# Reading a minibinder's interface with a lipocalin-like protein

The target is a lipocalin-like domain-containing protein from Alteromonadales.

Target sequence, possibly a single domain: MKYFILVISLISSVALCEQPSHDSFTISSFSFKEPWEHYKASIFSDGTTVLIIENDANVSRTYKIENKSDTFSELLQILDNYQFMEFADNYGMNPEGMDPQCKEEWSHSGYSILTLQYSGQQKTVRINHGCKGFKREDEFKILSNSVKNTMGLMSYVGT

Starting minibinder: MKEEVEEELNSLRSAFNMAVAMGDLKGAASRLEEFKERAKELLKDFINDPDNSDPEDIEEIRKKIKRIYKFMLRLYLELKAEQQ

Computed backbone of the complex, before any changes:
């Protein structure tokens, strides 16, 4: 039994589960590198997927990416397989010094934010790409690429 | 000298981008104001340096500051709208 599925079952059993929220997963990122300075992509439980890209020419483009209605379920499986809910909330996001989770921090490396909204719960992971050597860093990189690939983002934003 | 201006502009952008990534609206507003004030100082210092007399370099830096500020302001306003 998957931990994500178990969490869903527990919430479904609780009479205090408030309103049905729009279940979604969002990834956004900042970069100093081509082809973009910022992007934000969201996928919803019905497979609707929207990507907004802004590049260094200050041009904003919106794309509707064609995904199947079961793509969100596939994404939930990937998140569960990598235990997304167990990552720390932040890596390298301390404005007043180095995060002790990082063995080193590189400057001007960009940032990513991954947010799951599901069954009335929200988990956000914020990462400074310059935070090197944090626990499960390799798993996070694989997870990040897997979600981008599953959402259909790779041809727009790359790795 | 021009590289030093660009390095400082990138440092200010990074601080702003961190605040936005954290969802820290007040911090983002503070960093936006800091960029505006510091960028004015950087441009003034660049113009007043006798080694930097090329008008094309001055205009290039001015345009870069305007572009970066416009982008930062857009991100700030989007964050503000999301938190309403």
């Amino acid at each position: 039994m998957k931990y994500f599925i178990l969490v869903i079952s527990l919430i479904s059993s609780v009479a205090l589960c408030e309103q049905p929220s729009h279940d979604s997963f969002t990834i956004s990122s900042f970069s100093f590198k081509e082809p973009w300075e910022h992007y934000k992509a969201s996928i919803f439980s019905d497979g609707t997927t929207v990507l907004i890209i802004e590049n260094d020419a200050n041009v904003s483009r919106t794309y509707k990416i064609e995904n199947k209605s079961d793509t969100f379920s596939e994404l939930l499986q990937i998140l569960d397989n990598y235990q997304f809910m167990e990552f720390a909330d932040n890596y390298g996001m301390n404005p007043e010094g180095m995060d002790p989770q990082c063995k080193e921090e590189w400057s001007h490396s960009g940032y990513s934010i991954l947010t799951l909204q599901y069954s009335g719960q929200q988990k956000t992971v914020r990462i400074n790409h310059g935070c090197k050597g944090f626990k499960r860093e390799d798993e996070f990189k694989i997870l990040s690429n897997s979600v981008k690939n599953t959402m259909g983002l790779m041809s727009y934003v790359g790795t | 000298m021009k590289e030093e201006v660009e390095e400082e502009l990138n440092s200010l952008r990074s601080a702003f981008n961190m605040a936005v990534a954290m969802g820290d609206l007040k911090g983002a507003a503070s960093r936006l104001e800091e960029f505006k004030e510091r960028a004015k100082e950087l441009l003034k210092d660049f113009i007043n340096d006798p080694d930097n007399s090329d008008p094309e370099d001055i205009e290039e830096i001015r345009k870069k500051i305007k572009r970066i500020y416009k982008f930062m302001l857009r991100l700030y306003l989007e964050l503000k709208a999301e938190q309403q």

Every structure and effect described here is a computed prediction, and none comes from measurement.

## The aromatic patch and its acidic neighbours

Trial 1, F71M, is predicted to weaken binding. In the starting design, our running best, F71 on the binder's helix 3 rests against target E54. With methionine the complex has no reliable placement, which suggests that a flat ring suits this spot better than a flexible chain.

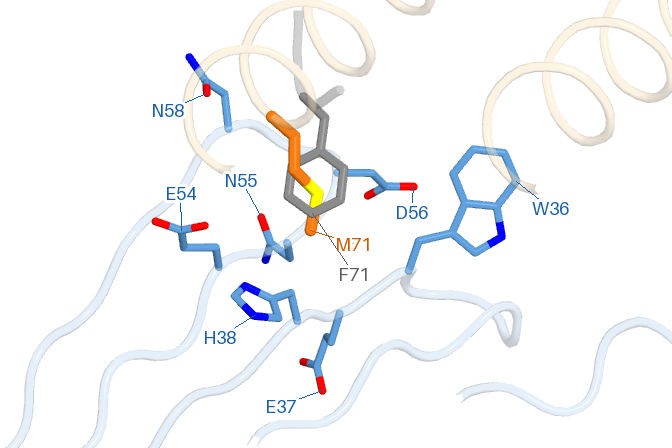
F71M near target W36, H38 and E54, with the old side chain gray, the new one orange and target residues blue. These views use one predicted model apiece and draw its polar contacts as dashes; some don't hold up in repeat predictions, and the text doesn't count them.

Trial 2, R13D, is predicted to bind much more weakly. R13, on the binder's helix 1, lies against target F32, and the variant's position is uncertain. A short, negatively charged aspartate is probably a poor partner for that aromatic ring.

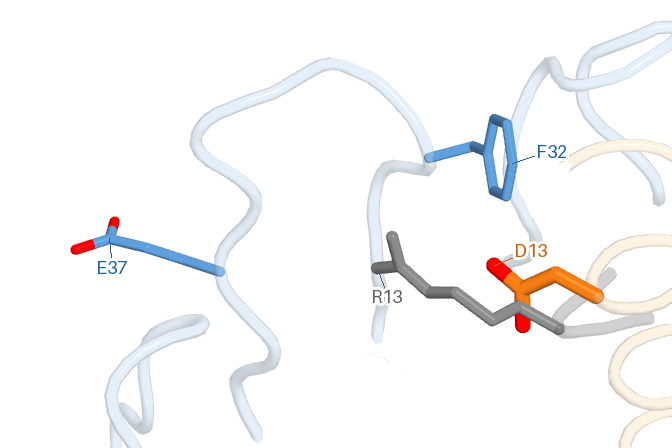
R13D beside target F32 and E37.

In trial 3, N17D/A21R/R67F is predicted to be very harmful. Binder N17 and A21 both touch target F30 and Y111, while R67 meets target D56. The mutations put charges against rings and remove a positive charge beside an acid. Any could matter, and no trustworthy complex emerges to distinguish them.

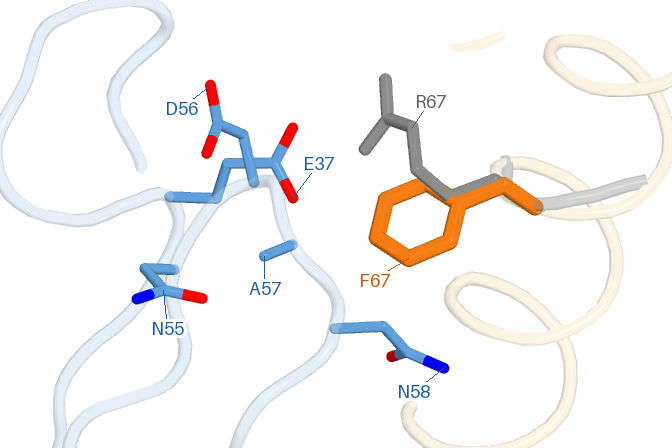
R67F near target N55 and D56, overlaid on the earlier design's pose.

Trial 4, N10F/S14L/M18I, is predicted to weaken binding greatly. Binder N10 contacts target H108, S14 contacts F32, and M18 lies across M93, P95 and Y111. The bulkier or branched replacements leave the binding mode unresolved, so nonpolar side chains do not automatically suit a nonpolar surface.

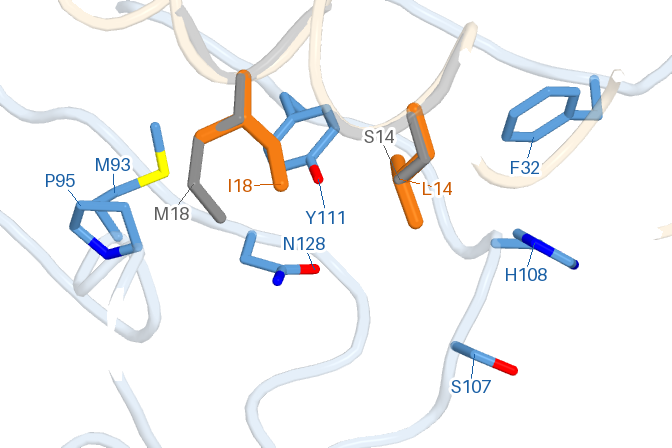
M18I and S14L near target F32, M93 and Y111, overlaid on the earlier design's pose.

With R74Y, trial 5 is predicted to bind more weakly. Binder R74 forms a salt bridge with target E54, which neutral tyrosine cannot do. The variant cannot be placed with confidence, and the missing positive charge is a likely cause.

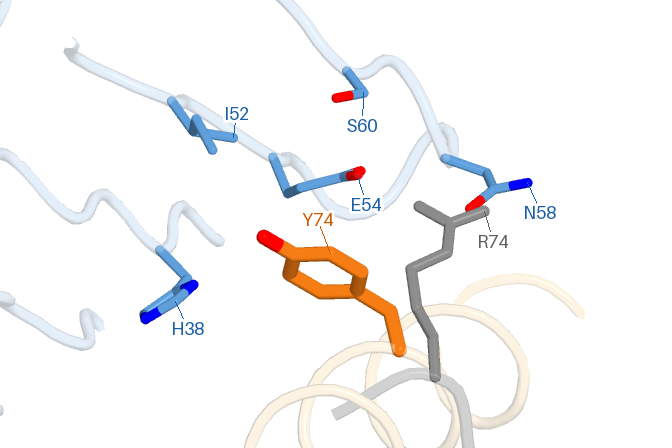
R74Y near target E54, N58 and S60.

Trial 6, F71Q, is predicted to be harmful. Glutamine could in principle hydrogen-bond to target E54, yet no dependable arrangement appears. Both a polar and a nonpolar chain have now fallen short, pointing to the shape of the binder's ring.

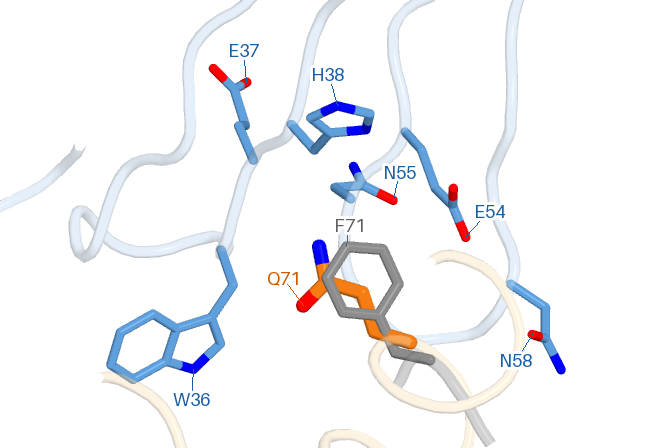
F71Q near target W36, E54 and N55.

For trial 7, S14G/M18N/F71R, binding is predicted to weaken sharply. The binder gives up its serine against target F32, its methionine over M93 and its ring against E54, and its placement becomes doubtful. Glycine may also loosen helix 1, but the effects cannot be separated.

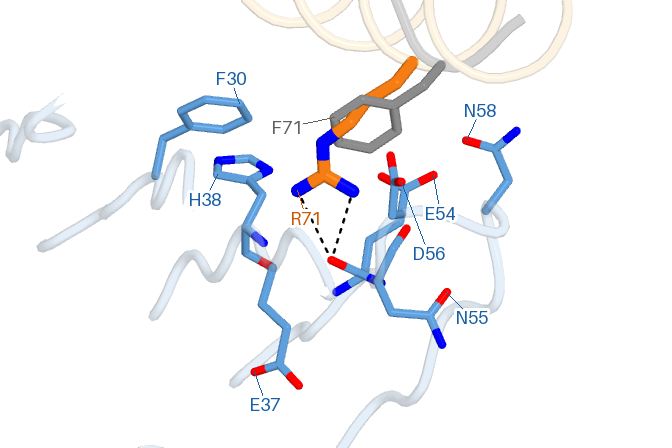
F71R near target H38, E54 and D56.

Trial 8, M18Q/R67L/L75V, is predicted to bind far more weakly. Binder L75 reaches target F30 and H38, and the shorter valine may not. Position 67 also loses its charge beside target D56, and position 18 turns polar. With no settled complex, the cause stays open.

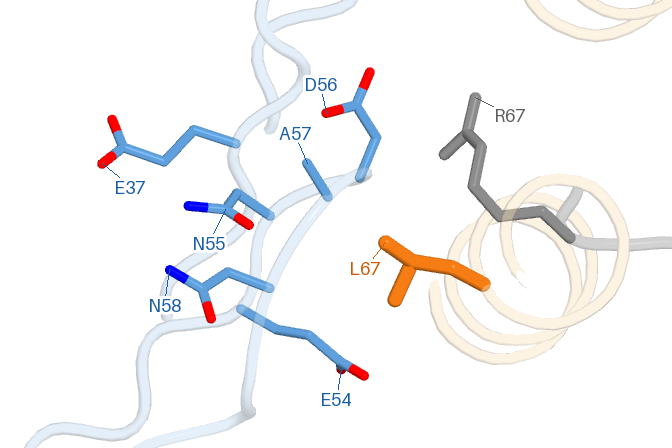
R67L near target N55, D56 and N58.

## Helix 1 along F32, Y111 and the M93 loop

Trial 9, R13V, is predicted to be harmless, leaving binding about the same. Valine keeps the contact with target F32 and adds W36, while binder M18 loses target Y111 and binder L75 loses F30. Position 13 apparently needs nonpolar contact more than positive charge. The mutation is not carried forward.

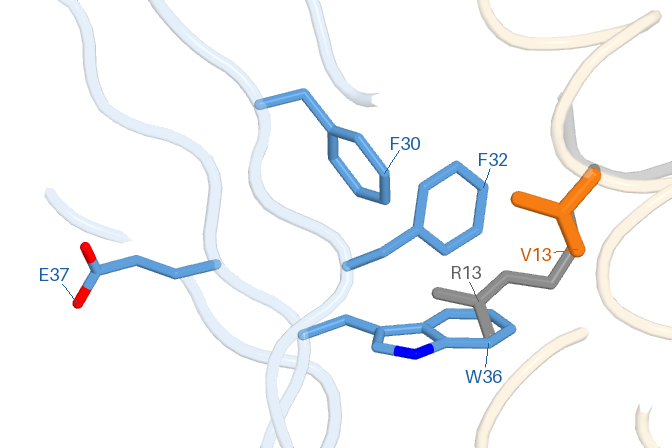
R13V beside target F32 and W36.

In trial 10, A21L is predicted to be very harmful. Binder A21 nestles against target F30 and Y111, close enough for its backbone to hydrogen-bond to target R126. Leucine yields no credible placement, probably because there is too little room.

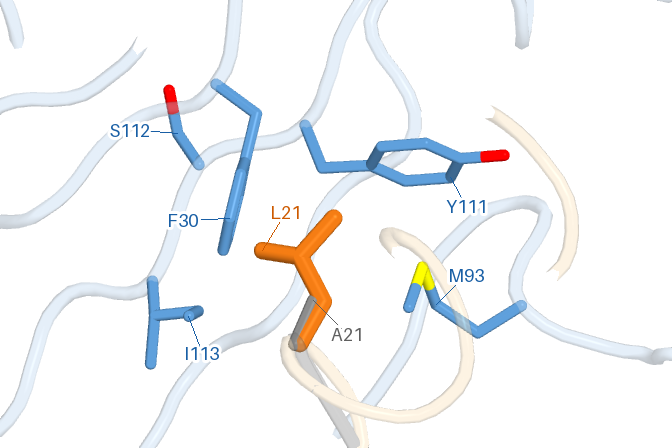
A21L near target F30, Y111 and I113, overlaid on the earlier design's pose.

Trial 11, R13K/R67M/F71I, is predicted to weaken binding substantially. Lysine preserves the charge beside target F32, but methionine removes the one beside D56, and isoleucine replaces the ring against E54. The complex is poorly defined. That fits the other substitutions at binder position 71 without singling it out.

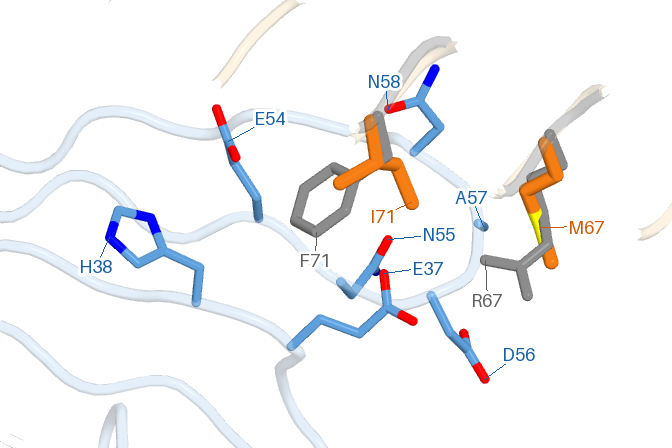
F71I and R67M near target E54 and D56, overlaid on the earlier design's pose.

Trial 12, A21P, is predicted to bind more weakly, and where the binder sits is unclear. Proline is compact but tends to distort helices, so it may disturb the close approach to target Y111 and the backbone bond to R126.

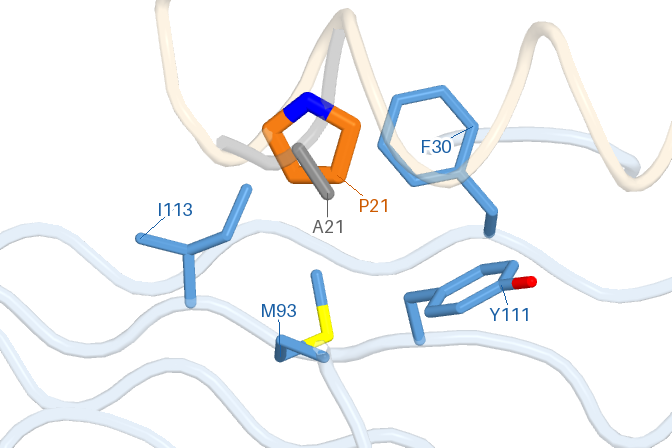
A21P near target F30 and Y111, overlaid on the earlier design's pose.

In trial 13, A21E is predicted to weaken binding. Glutamate might seem a natural partner for target R126, but the original bond comes from the binder's backbone, and no convincing complex forms. Taken together, the variants suggest that position 21 needs a small, helix-friendly residue.

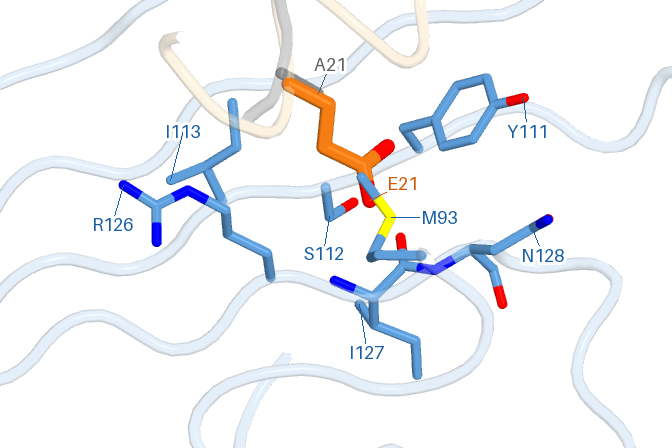
A21E near target Y111 and R126, overlaid on the earlier design's pose.

Trial 14, M18K, is predicted to bind more tightly and becomes the running best. Like methionine, lysine lies against target M93 and Y111. It gives up P95 but hydrogen-bonds to the backbone of target N94. Its long carbon chain probably preserves packing while carrying a donor out to the loop. The shorter isoleucine, asparagine and glutamine were tried only in combinations, so they are not clean comparisons.

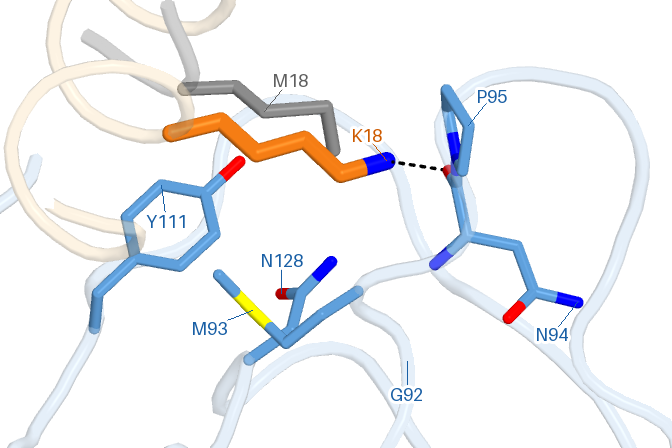
M18K beside target M93, N94 and Y111.

## Around H108, E54 and W36

Trial 15 adds N10D/S11D/R74K to M18K and is predicted to strengthen binding greatly, making it the new running best. Binder N10 touches target F32 in the M18K design, and D10 touches both F32 and H108. Where S11 only grazes target H108, D11 hydrogen-bonds to it, a role well suited to a carboxylate beside histidine.

On helix 3, K74 keeps the salt bridge with target E54 and packs against it, but loses arginine's hydrogen bond to the backbone of target N58. Binder N17, M72 and L75 gain contact with target W36, while I68 loses it. The H108 bond and the rearranged packing may both help, but no single mutation can take the credit.

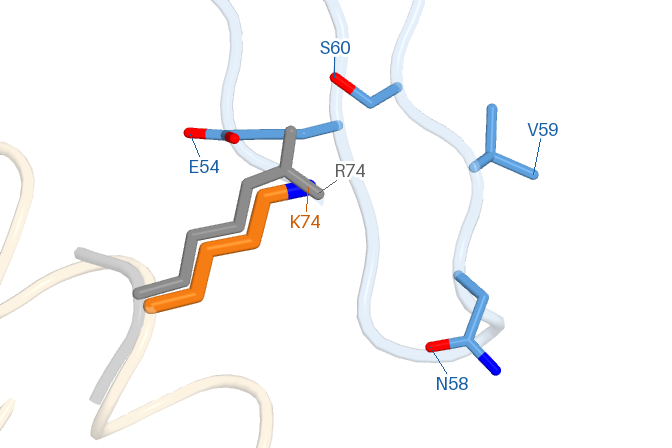
R74K near target E54 and N58.

Trial 16, D10G/F16N/N17R, is predicted to bind much more weakly than this running best. Glycine removes the side chain touching target F32 and H108, asparagine replaces the ring against W36, and arginine may crowd W36 and Y111. The binder's position is no longer well determined, and any of these could be responsible.

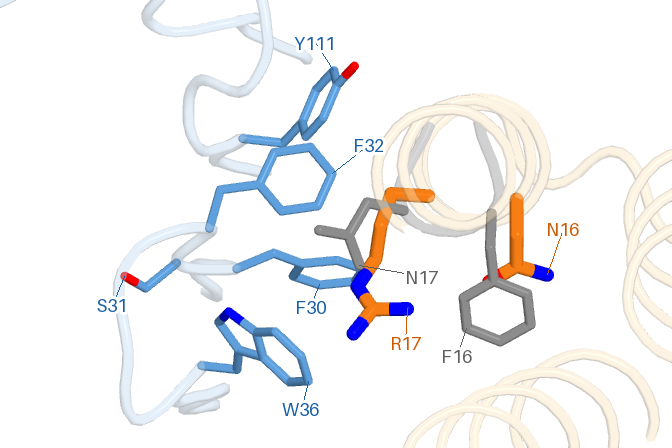
N17R and F16N near target F32, W36 and Y111.

In trial 17, F16A/R67E/L75Q is predicted to be very harmful. Binder R67 forms salt bridges with target E34 and D56, whereas glutamate, presumably repelled, makes no lasting contact. A16 does not reach target W36, and Q75 keeps F30 but loses W36 and H38. Binder I68 regains W36, but N17 loses it, and F71 slips off target E54 and N55. Charge pairing and packing erode together, so their costs cannot be told apart.

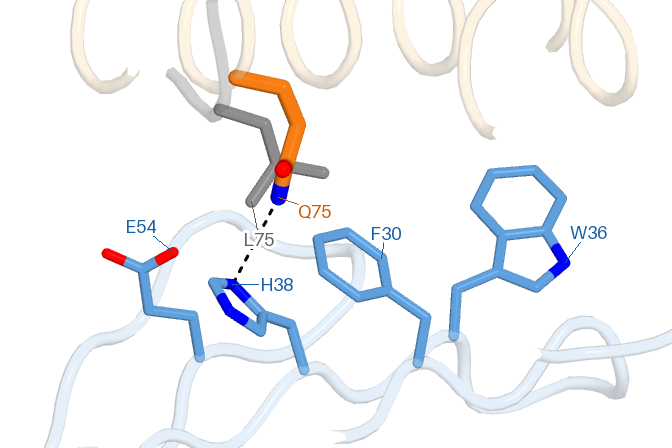
L75Q near target F30, W36 and H38.

## What this target wants from a binder

The best design overall comes from trial 15 and carries N10D/S11D/M18K/R74K. It is predicted to bind much more tightly than the start, with a confidently modelled interface.

Final sequence: MKEEVEEELDDLRSAFNKAVAMGDLKGAASRLEEFKERAKELLKDFINDPDNSDPEDIEEIRKKIKRIYKFMLKLYLELKAEQQ

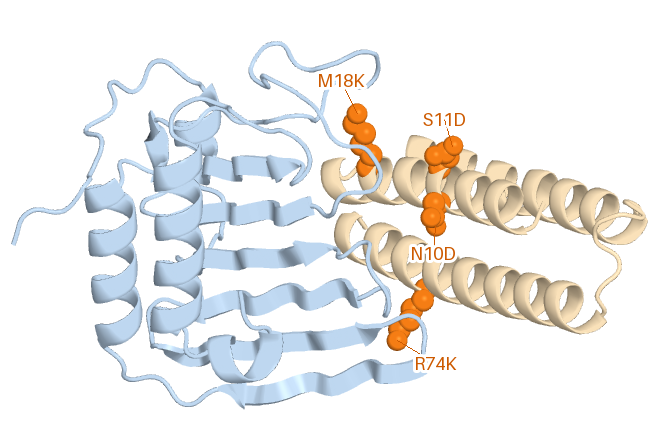
The final complex, with the target pale blue, the binder pale orange and side chains that differ from the start as orange spheres.

On helix 1, the predictions favor alanine at 21, close to target Y111 and R126, and lysine at 18, lying along M93 and reaching the N94 backbone. Position 13 accepts arginine or valine against target F32. Aspartates at 10 and 11 appear to suit target H108, though they are supported only as part of a combination.

Around target W36, the modelled interface relies on nonpolar side chains at binder 16, 71, 72 and 75, with the clearest evidence for phenylalanine at 71. The target's acids are matched by positive charges on helix 3: K74 with E54, R67 with E34 and D56, and K64 with E34. Binder E82 pairs with target K40, while E78 remains near the like-charged E54, an untested mismatch.

The predictions argue against bulk or proline at 21, aspartate at 13, and losing the ring at 71 or the charge at 74. Less directly, they also discourage removing the charge at 67 or thinning the packing around target W36.